# Side-chain edits at a nanobody interface with a Clostridium ComFB protein

The starting design was a 123-residue nanobody (VHH), set against a largely helical face of a late competence development ComFB family protein from Clostridium. All structures and binding effects described here were computed, and none was measured.

Target sequence: MSREFLNYSEVIVKNLLDKLLLSYSDICKCEKCKADMMALSLNYVKPRYVVSEKGQLYTKAQTEINHGEMVVITSSVLRAIEVVSANPRHD

Starting design: EVQLVESGGGLVQPGGSLRLSCAASGFTISSALMSWVRQAPGKGLEWIGTILRSGRIVYNPSLKSLVTISRDNSKNTLYLQMNSLRAEDTATYYCAALDLNLPLDIYNGLHYWGQGTTVTVSS

Modelled complex:
């Protein structure tokens, strides 16, 4: 039985970023820009490290985040999109 | 010196419509990300949507069909139009601003908040 540590906030932010980017049609969404958005967002989101077992991670991926925390997470992702899209660092 | 003042709340019947206003002073709303957030009695904050500096609006997908956000830059005022209101829309509605030059507060997420305006949908 293998156990892993992961930061569940990365899952939340990734899913939220992908959804929010659907509202944008005129910014760069390349993998480098998305990585910059992820990194910037996660520096302002509380880490949520969890221990997982293969298969059980996805069953527990819906661990409830309260609405106040979701406002913080959403704000962080929107800020990251605005900052990165203004000065893309893709070559 | 920054001030956000919400208005337009009140009692409304189910199925009704309401338009909320948020008058801003101390900064130019087109230079910030402006958001509407609500809090139902006994519940946490729920993000409604954000108007970006460009004027593009990003909504909470669960509320997208029920609300419209707009702003009037000449009046430095943000608006929230709500339609087809239901009892679960009873809440205090806040406008809030994000200054892109400031770090986020990990507990609140947005730098400036209004006092809120209360909307009650009668059942």
């Amino acid at each position: 039985m293998s156990r892993e540590f992961l930061n569940y906030s990365e899952v939340i932010v990734k899913n939220l970023l992908d959804k929010l980017l659907l509202s944008y049609s005129d910014i760069c969404k390349c993998e480098k820009c998305k990585a910059d958005m992820m990194a910037l967002s996660l520096n302002y989101v509380k880490p949520r490290y969890v221990v997982s077992e293969k298969g059980q991670l996805y069953t527990k991926a819906q661990t409830e985040i309260n609405h106040g925390e979701m406002v913080v997470i959403t704000s962080s992702v929107l800020r990251a999109i605005e900052v990165v899209s203004a000065n893309p660092r893709h070559d | 010196e920054v001030q956000l003042v919400e208005s337009g709340g009140g009692l409304v019947q189910p199925g009704g419509s309401l338009r909320l206003s948020c008058a801003a002073s101390g900064f130019t709303i087109s230079s910030a990300l402006m958001s509407w957030v609500r809090q139902a009695p006994g519940k946490g904050l729920e993000w409604i949507g954000t108007i970006l500096r460009s004027g593009r609006i990003v909504y909470n997908p669960s509320l997208k069909s029920l609300v419209t956000i707009s702003r009037d830059n000449s009046k430095n005022t943000l608006y929230l139009q709500m339609n087809s209101l239901r009892a679960e829309d009873t809440a205090t509605y806040y406008c809030a601003a994000l200054d892109l030059n400031l770090p986020l507060d990990i507990y609140n997420g947005l730098h400036y908040w209004g006092q809120g305006t209360t909307v009650t949908v009668s059942s």

Numbering runs sequentially along each chain, not by an antibody scheme. The binder's Leu33 (CDR1), Trp47 (framework) and Thr50 (CDR2) gathered around target Leu78. CDR2 also reached target Tyr24 and Glu82, while aliphatic CDR3 side chains lay against target Tyr44, Ser75, Ser76 and Arg79. Each trial edited the incumbent, the best design up to that point.

## Trial 1: L52Y and Y107F

Binder Leu52 rested on target Tyr24 and Glu82, while Tyr107 in CDR3 grazed target Lys46 and Val72. Together, L52Y and Y107F impaired predicted binding. No reliable pose emerged, so crowding by the new ring at 52 remained only a possible cause.

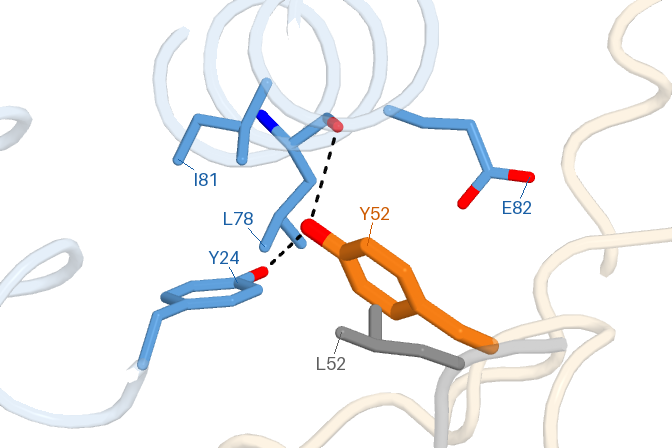
L52Y, with the old side chain in gray, the new one in orange, and target Tyr24, Leu78, Ile81 and Glu82 in blue. Throughout, dashed lines are the polar contacts of just the one model drawn; the text follows the consensus of the predictions, so the two can differ.

## Trial 2: L52W and G109W

Tryptophans replaced the same leucine and CDR3's Gly109, which skimmed target Val72 and Ser75. The modelled complex appeared far less stable than the incumbent's. Its geometry was uncertain, but either indole may have needed more room than the surface allowed.

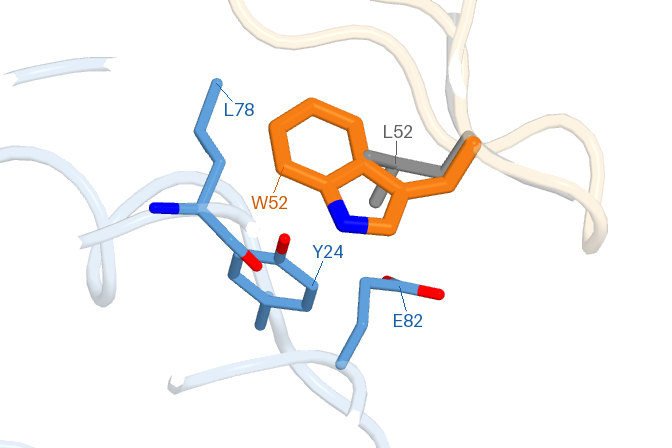
L52W, overlaid on the earlier pose beside target Tyr24, Leu78 and Glu82.

## Trial 3: L102I and I106L

These CDR3 edits exchanged isomers at Leu102, which had no lasting target contact, and Ile106, which leaned on target Tyr44. Predicted binding held about steady, and the incumbent stayed. Leu106 kept that contact and added target Val45, while binder Leu98 reached target Ser75. Such similar side chains were apparently interchangeable.

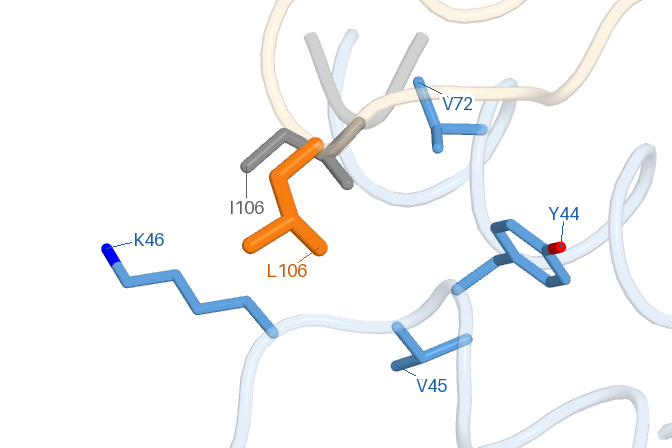
I106L beside target Tyr44, Val45, Lys46 and Val72.

## Trial 4: L33H and N108I

Binder Leu33 lay against target Leu78 and Glu82, and Asn108 in CDR3 brushed target Val72. With L33H and N108I, computed binding fell sharply. The variant could not be placed with confidence. Polar histidine may have suited the target leucine poorly, although N108I could also have contributed.

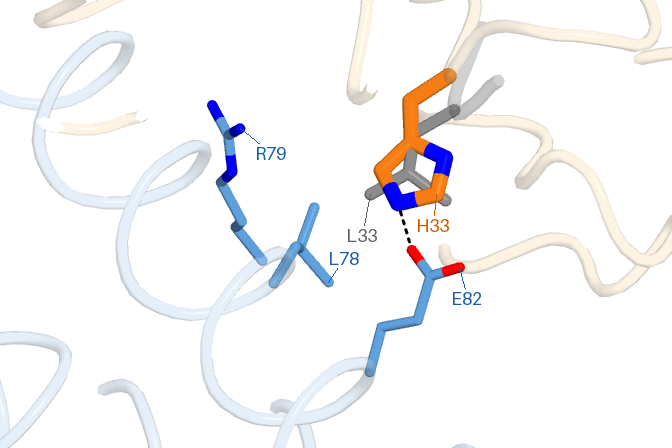
L33H beside target Leu78, Arg79 and Glu82.

## Trial 5: P103Y

Tyrosine replaced Pro103, a CDR3 residue without a persistent target contact. The prediction was that binding would be compromised. No dependable contacts were available to explain this; proline restricts the backbone, so its loss may have loosened the loop.

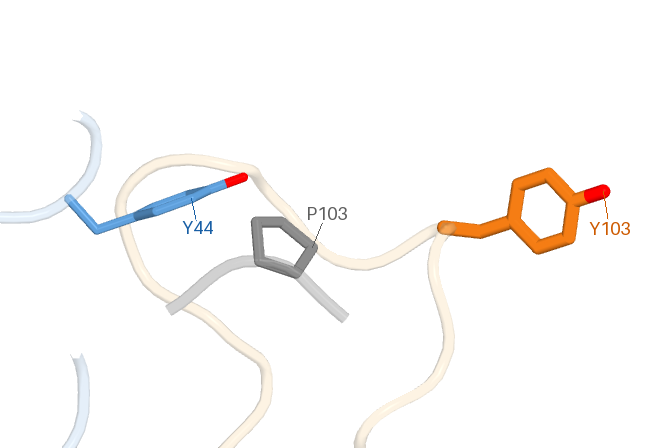
P103Y, overlaid on the earlier pose near target Tyr44.

## Trial 6: P103D and L104D

Aspartates replaced binder Pro103 and Leu104, the latter nestled against target Tyr44, Ser76 and Arg79. This binder was expected to stick less well than the incumbent. Its pose was unresolved. Any attraction to the target arginine presumably failed to offset the loss of leucine packing or proline rigidity.

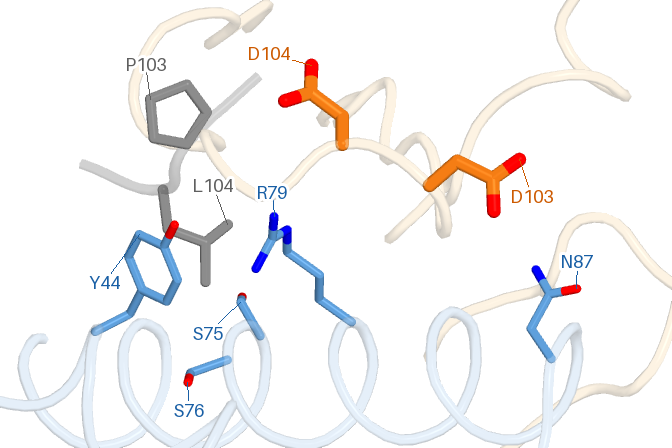
L104D and P103D, overlaid on the earlier pose near target Tyr44, Ser76 and Arg79.

## Trial 7: L33R

L33R put a positive charge where the binder's leucine had met target Leu78 and Glu82. The edit weakened predicted binding and left no trustworthy pose. Read alongside the histidine variant, it suggested that nonpolar packing mattered more here than a possible pairing with the glutamate.

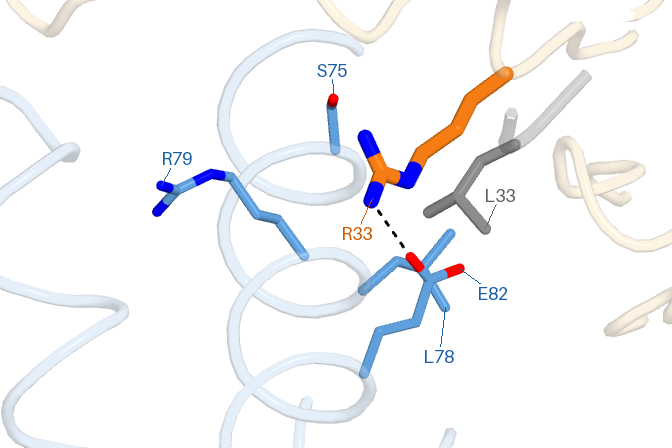
L33R beside target Ser75, Leu78, Arg79 and Glu82.

## Trial 8: L100Q and L104Y

Both CDR3 leucines touched target Arg79, and Leu104 also met target Tyr44 and Ser76. Carrying L100Q and L104Y, the computed complex looked less stable than the incumbent's. The new contacts were uncertain, but polarity at 100 or bulk at 104 could have disturbed packing around the arginine.

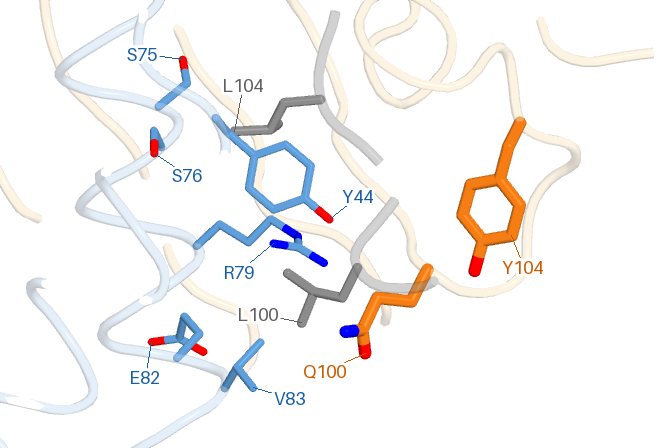
L104Y and L100Q, overlaid on the earlier pose near target Tyr44, Ser76, Arg79 and Glu82.

## Trial 9: T50V

T50V exchanged a hydroxyl for a methyl group where CDR2 touched target Leu78. Modelled binding was essentially level, and the edit was not kept. Val50 preserved the contact, suggesting that the hydroxyl was dispensable. Binder Leu100 gained target Glu82, while binder Val37, Leu52 and Arg56 lost their packing against target Val71, Glu82 and Tyr24, respectively.

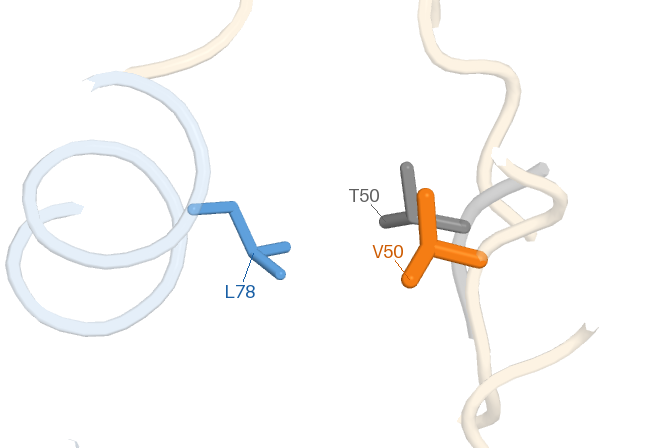
T50V beside target Leu78.

## Trial 10: R53Y and G109A

Arg53 in CDR2 formed a salt bridge with target Glu82, and binder Gly109 lightly touched target Val72 and Ser75. When R53Y and G109A were made, predicted binding went down. No convincing pose was obtained. Tyrosine cannot form that salt bridge, a plausible cost, though the added methyl at 109 might also have hurt.

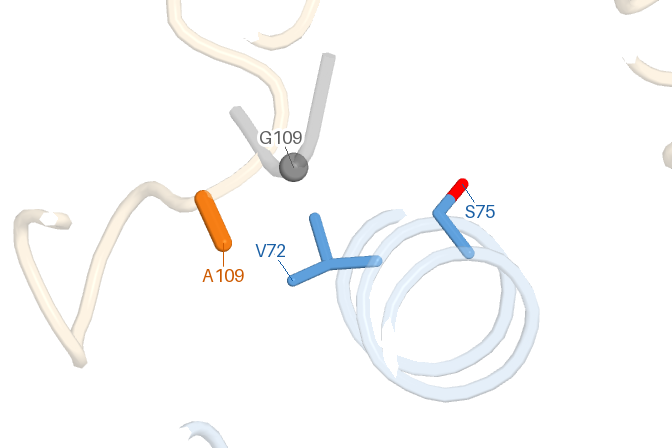
G109A beside target Val72 and Ser75.

## Trial 11: Y107E

Glutamate replaced binder Tyr107, which had only marginal contact with target Lys46 and Val72. Binding was predicted to improve, and the variant became the incumbent. Glu107 merely grazed target Val72. Binder Leu98 gained target Ser75, and target Glu82 exchanged its contact with binder Leu52 for one with Leu100. A negative charge near the target lysine may have helped, but no salt bridge appeared, and the contacts gave no clear explanation.

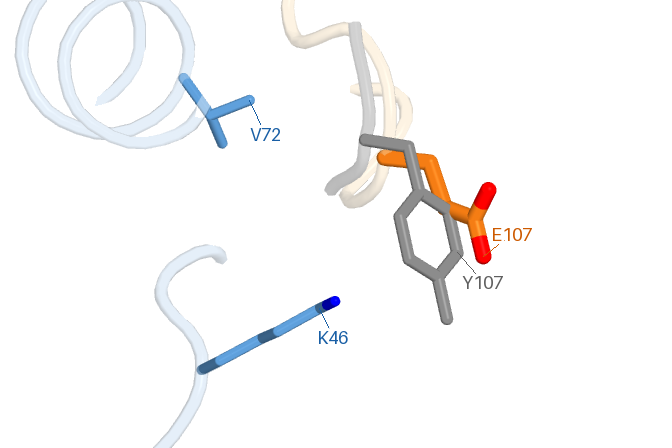
Y107E beside target Lys46 and Val72.

## Trial 12: P103Y

P103Y was repeated on the new incumbent, in which the proline rested on target Tyr44. This binder was expected to hold the target far less well. Its placement was unreliable, but the result again suggested that proline supported the shape of CDR3, now with a direct contact at stake too.

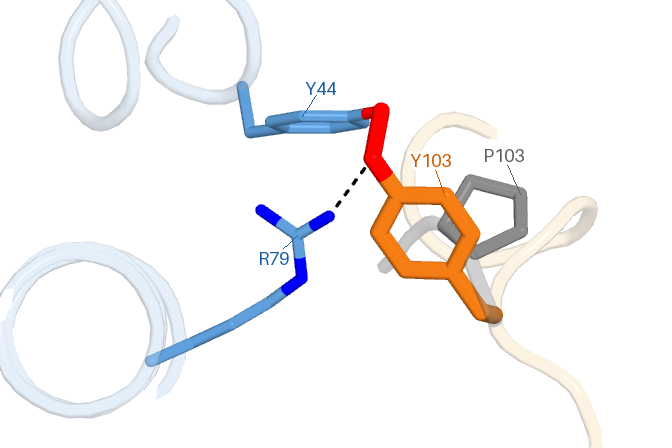
P103Y beside target Tyr44 and Arg79.

## Trial 13: L100Q

Binder Leu100, now against both target Arg79 and Glu82, was changed to glutamine alone. The edit severely impaired computed binding. Although no firm pose resulted, a polar amide was probably a poor substitute for leucine against the hydrocarbon portions of these charged side chains.

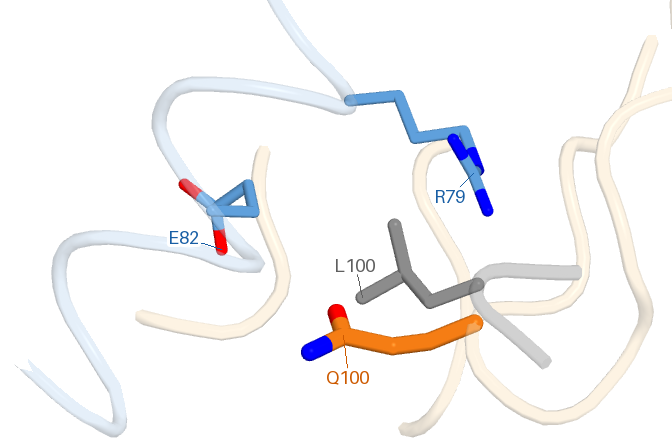
L100Q, overlaid on the earlier pose beside target Arg79 and Glu82.

## Trial 14: L110F

Phenylalanine replaced Leu110, a CDR3 residue lying on target Ser75. The modelled complex appeared more stable than the incumbent's, and L110F was carried forward. Phe110 spanned target Val71 and Ser75, a helical turn apart, so its ring plausibly covered the helix better. Binder Trp47 traded target Val71 for Leu20 and Leu78, and binder Val58 gained target Ser23. Framework Leu45 lost a backbone hydrogen bond to target Gly68, and its neighbour Glu46 left target His67.

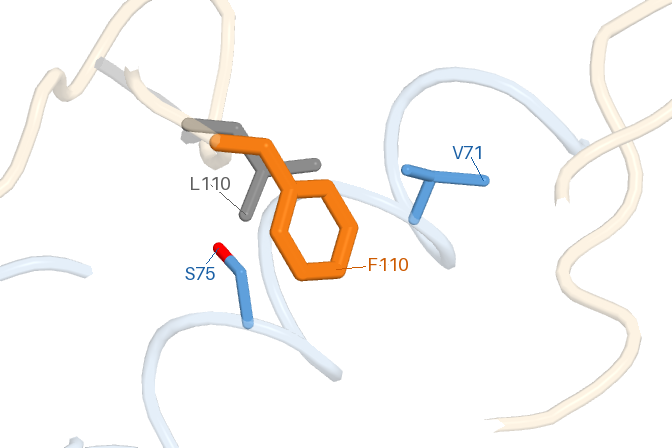
L110F beside target Val71 and Ser75.

## Trial 15: L100Y and E107W

Aromatic residues replaced binder Leu100, seated on target Arg79 and Glu82, and binder Glu107, which just reached target Lys46 and Val72. Predicted binding deteriorated. Trp107 settled against the lysine, but Tyr100 scarcely touched the leucine's former partners, and binder Arg53 lost its salt bridge. These losses may have outweighed the gains, which included binder Leu52 on target Glu82 and binder Leu98 on target Ser75.

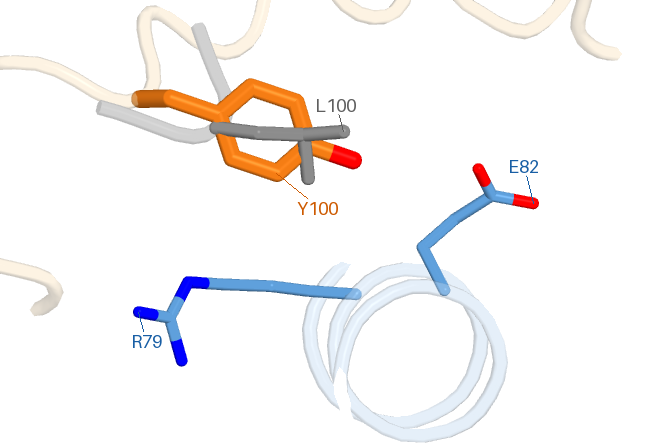
L100Y beside target Arg79 and Glu82.

## Trial 16: L52T and I106R

Binder Leu52 and Ile106 rested on target Tyr24 and Tyr44, respectively. With L52T and I106R, computed binding rose, and both edits entered the incumbent. Thr52 now touched target Glu82, while Arg106 retained target Tyr44 and hydrogen-bonded to the backbone of target Asn43. Binder Val37 left target Val71, and binder Arg56 lost its salt bridge to target Asp26. The new hydrogen bond or the smaller residue at 52 could explain the gain; neither edit was tried alone.

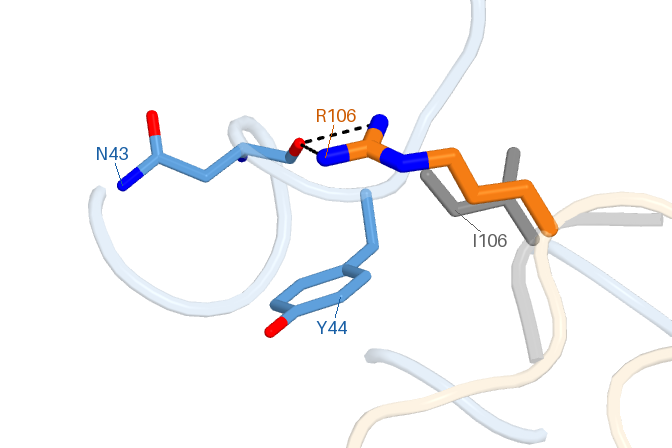
I106R beside target Asn43 and Tyr44.

## Trial 17: I57P

Proline replaced Ile57, a CDR2 residue in glancing contact with target Ser23. Binding was predicted to be largely unaffected, and the incumbent stood. Pro57 made no lasting contact, which suggested a peripheral position. Binder Thr52 switched from target Glu82 to Tyr24, binder Arg56 recovered its salt bridge, and binder Leu98 reached target Ser75.

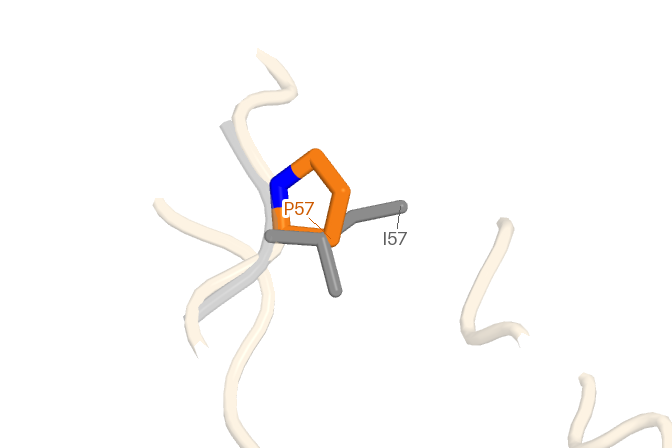
I57P, with no target residue near enough to be drawn.

## The final design and the target's preferences

The best design came from trial 16 and carried L52T, I106R, Y107E and L110F. Its predicted binding was far better than the starting design's, and its interface was modelled with confidence.

Final design: EVQLVESGGGLVQPGGSLRLSCAASGFTISSALMSWVRQAPGKGLEWIGTITRSGRIVYNPSLKSLVTISRDNSKNTLYLQMNSLRAEDTATYYCAALDLNLPLDRENGFHYWGQGTTVTVSS

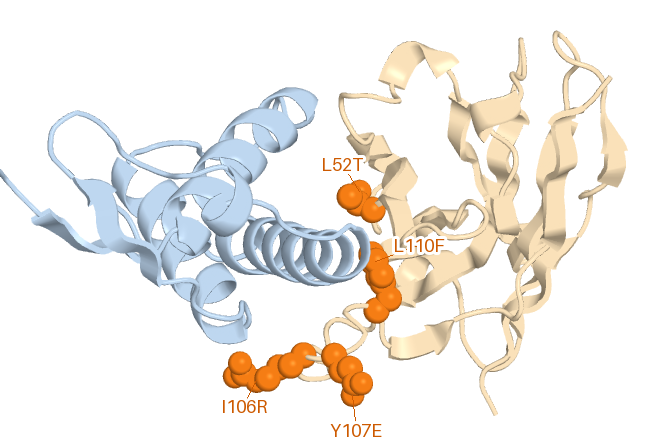
The whole final complex, with the target pale blue, the binder pale orange and the side chains changed from the start as orange spheres.

The predictions favored a largely nonpolar grip on the target's helices. Binder Leu33, Trp47 and Thr50 covered target Leu78, with valine serving about equally at 50. Binder leucines 98, 100 and 104 surrounded target Arg79, and phenylalanine was preferred to leucine at 110, across target Val71 and Ser75.

Around this core, the favored design used arginines for polar contacts: Arg53 paired with target Glu82, while Arg56 and Arg106 bonded to the target backbone at Ser23 and Asn43. Glutamate was preferred to tyrosine at binder position 107, and threonine at 52 was favored jointly with Arg106.

The predictions argued most directly against arginine at binder position 33, glutamine at 100 and tyrosine in place of Pro103. With less certainty, because the edits came in pairs, they discouraged aromatic residues at 52 or 100, aspartate or tyrosine at 104, enlarging Gly109 and removing Arg53.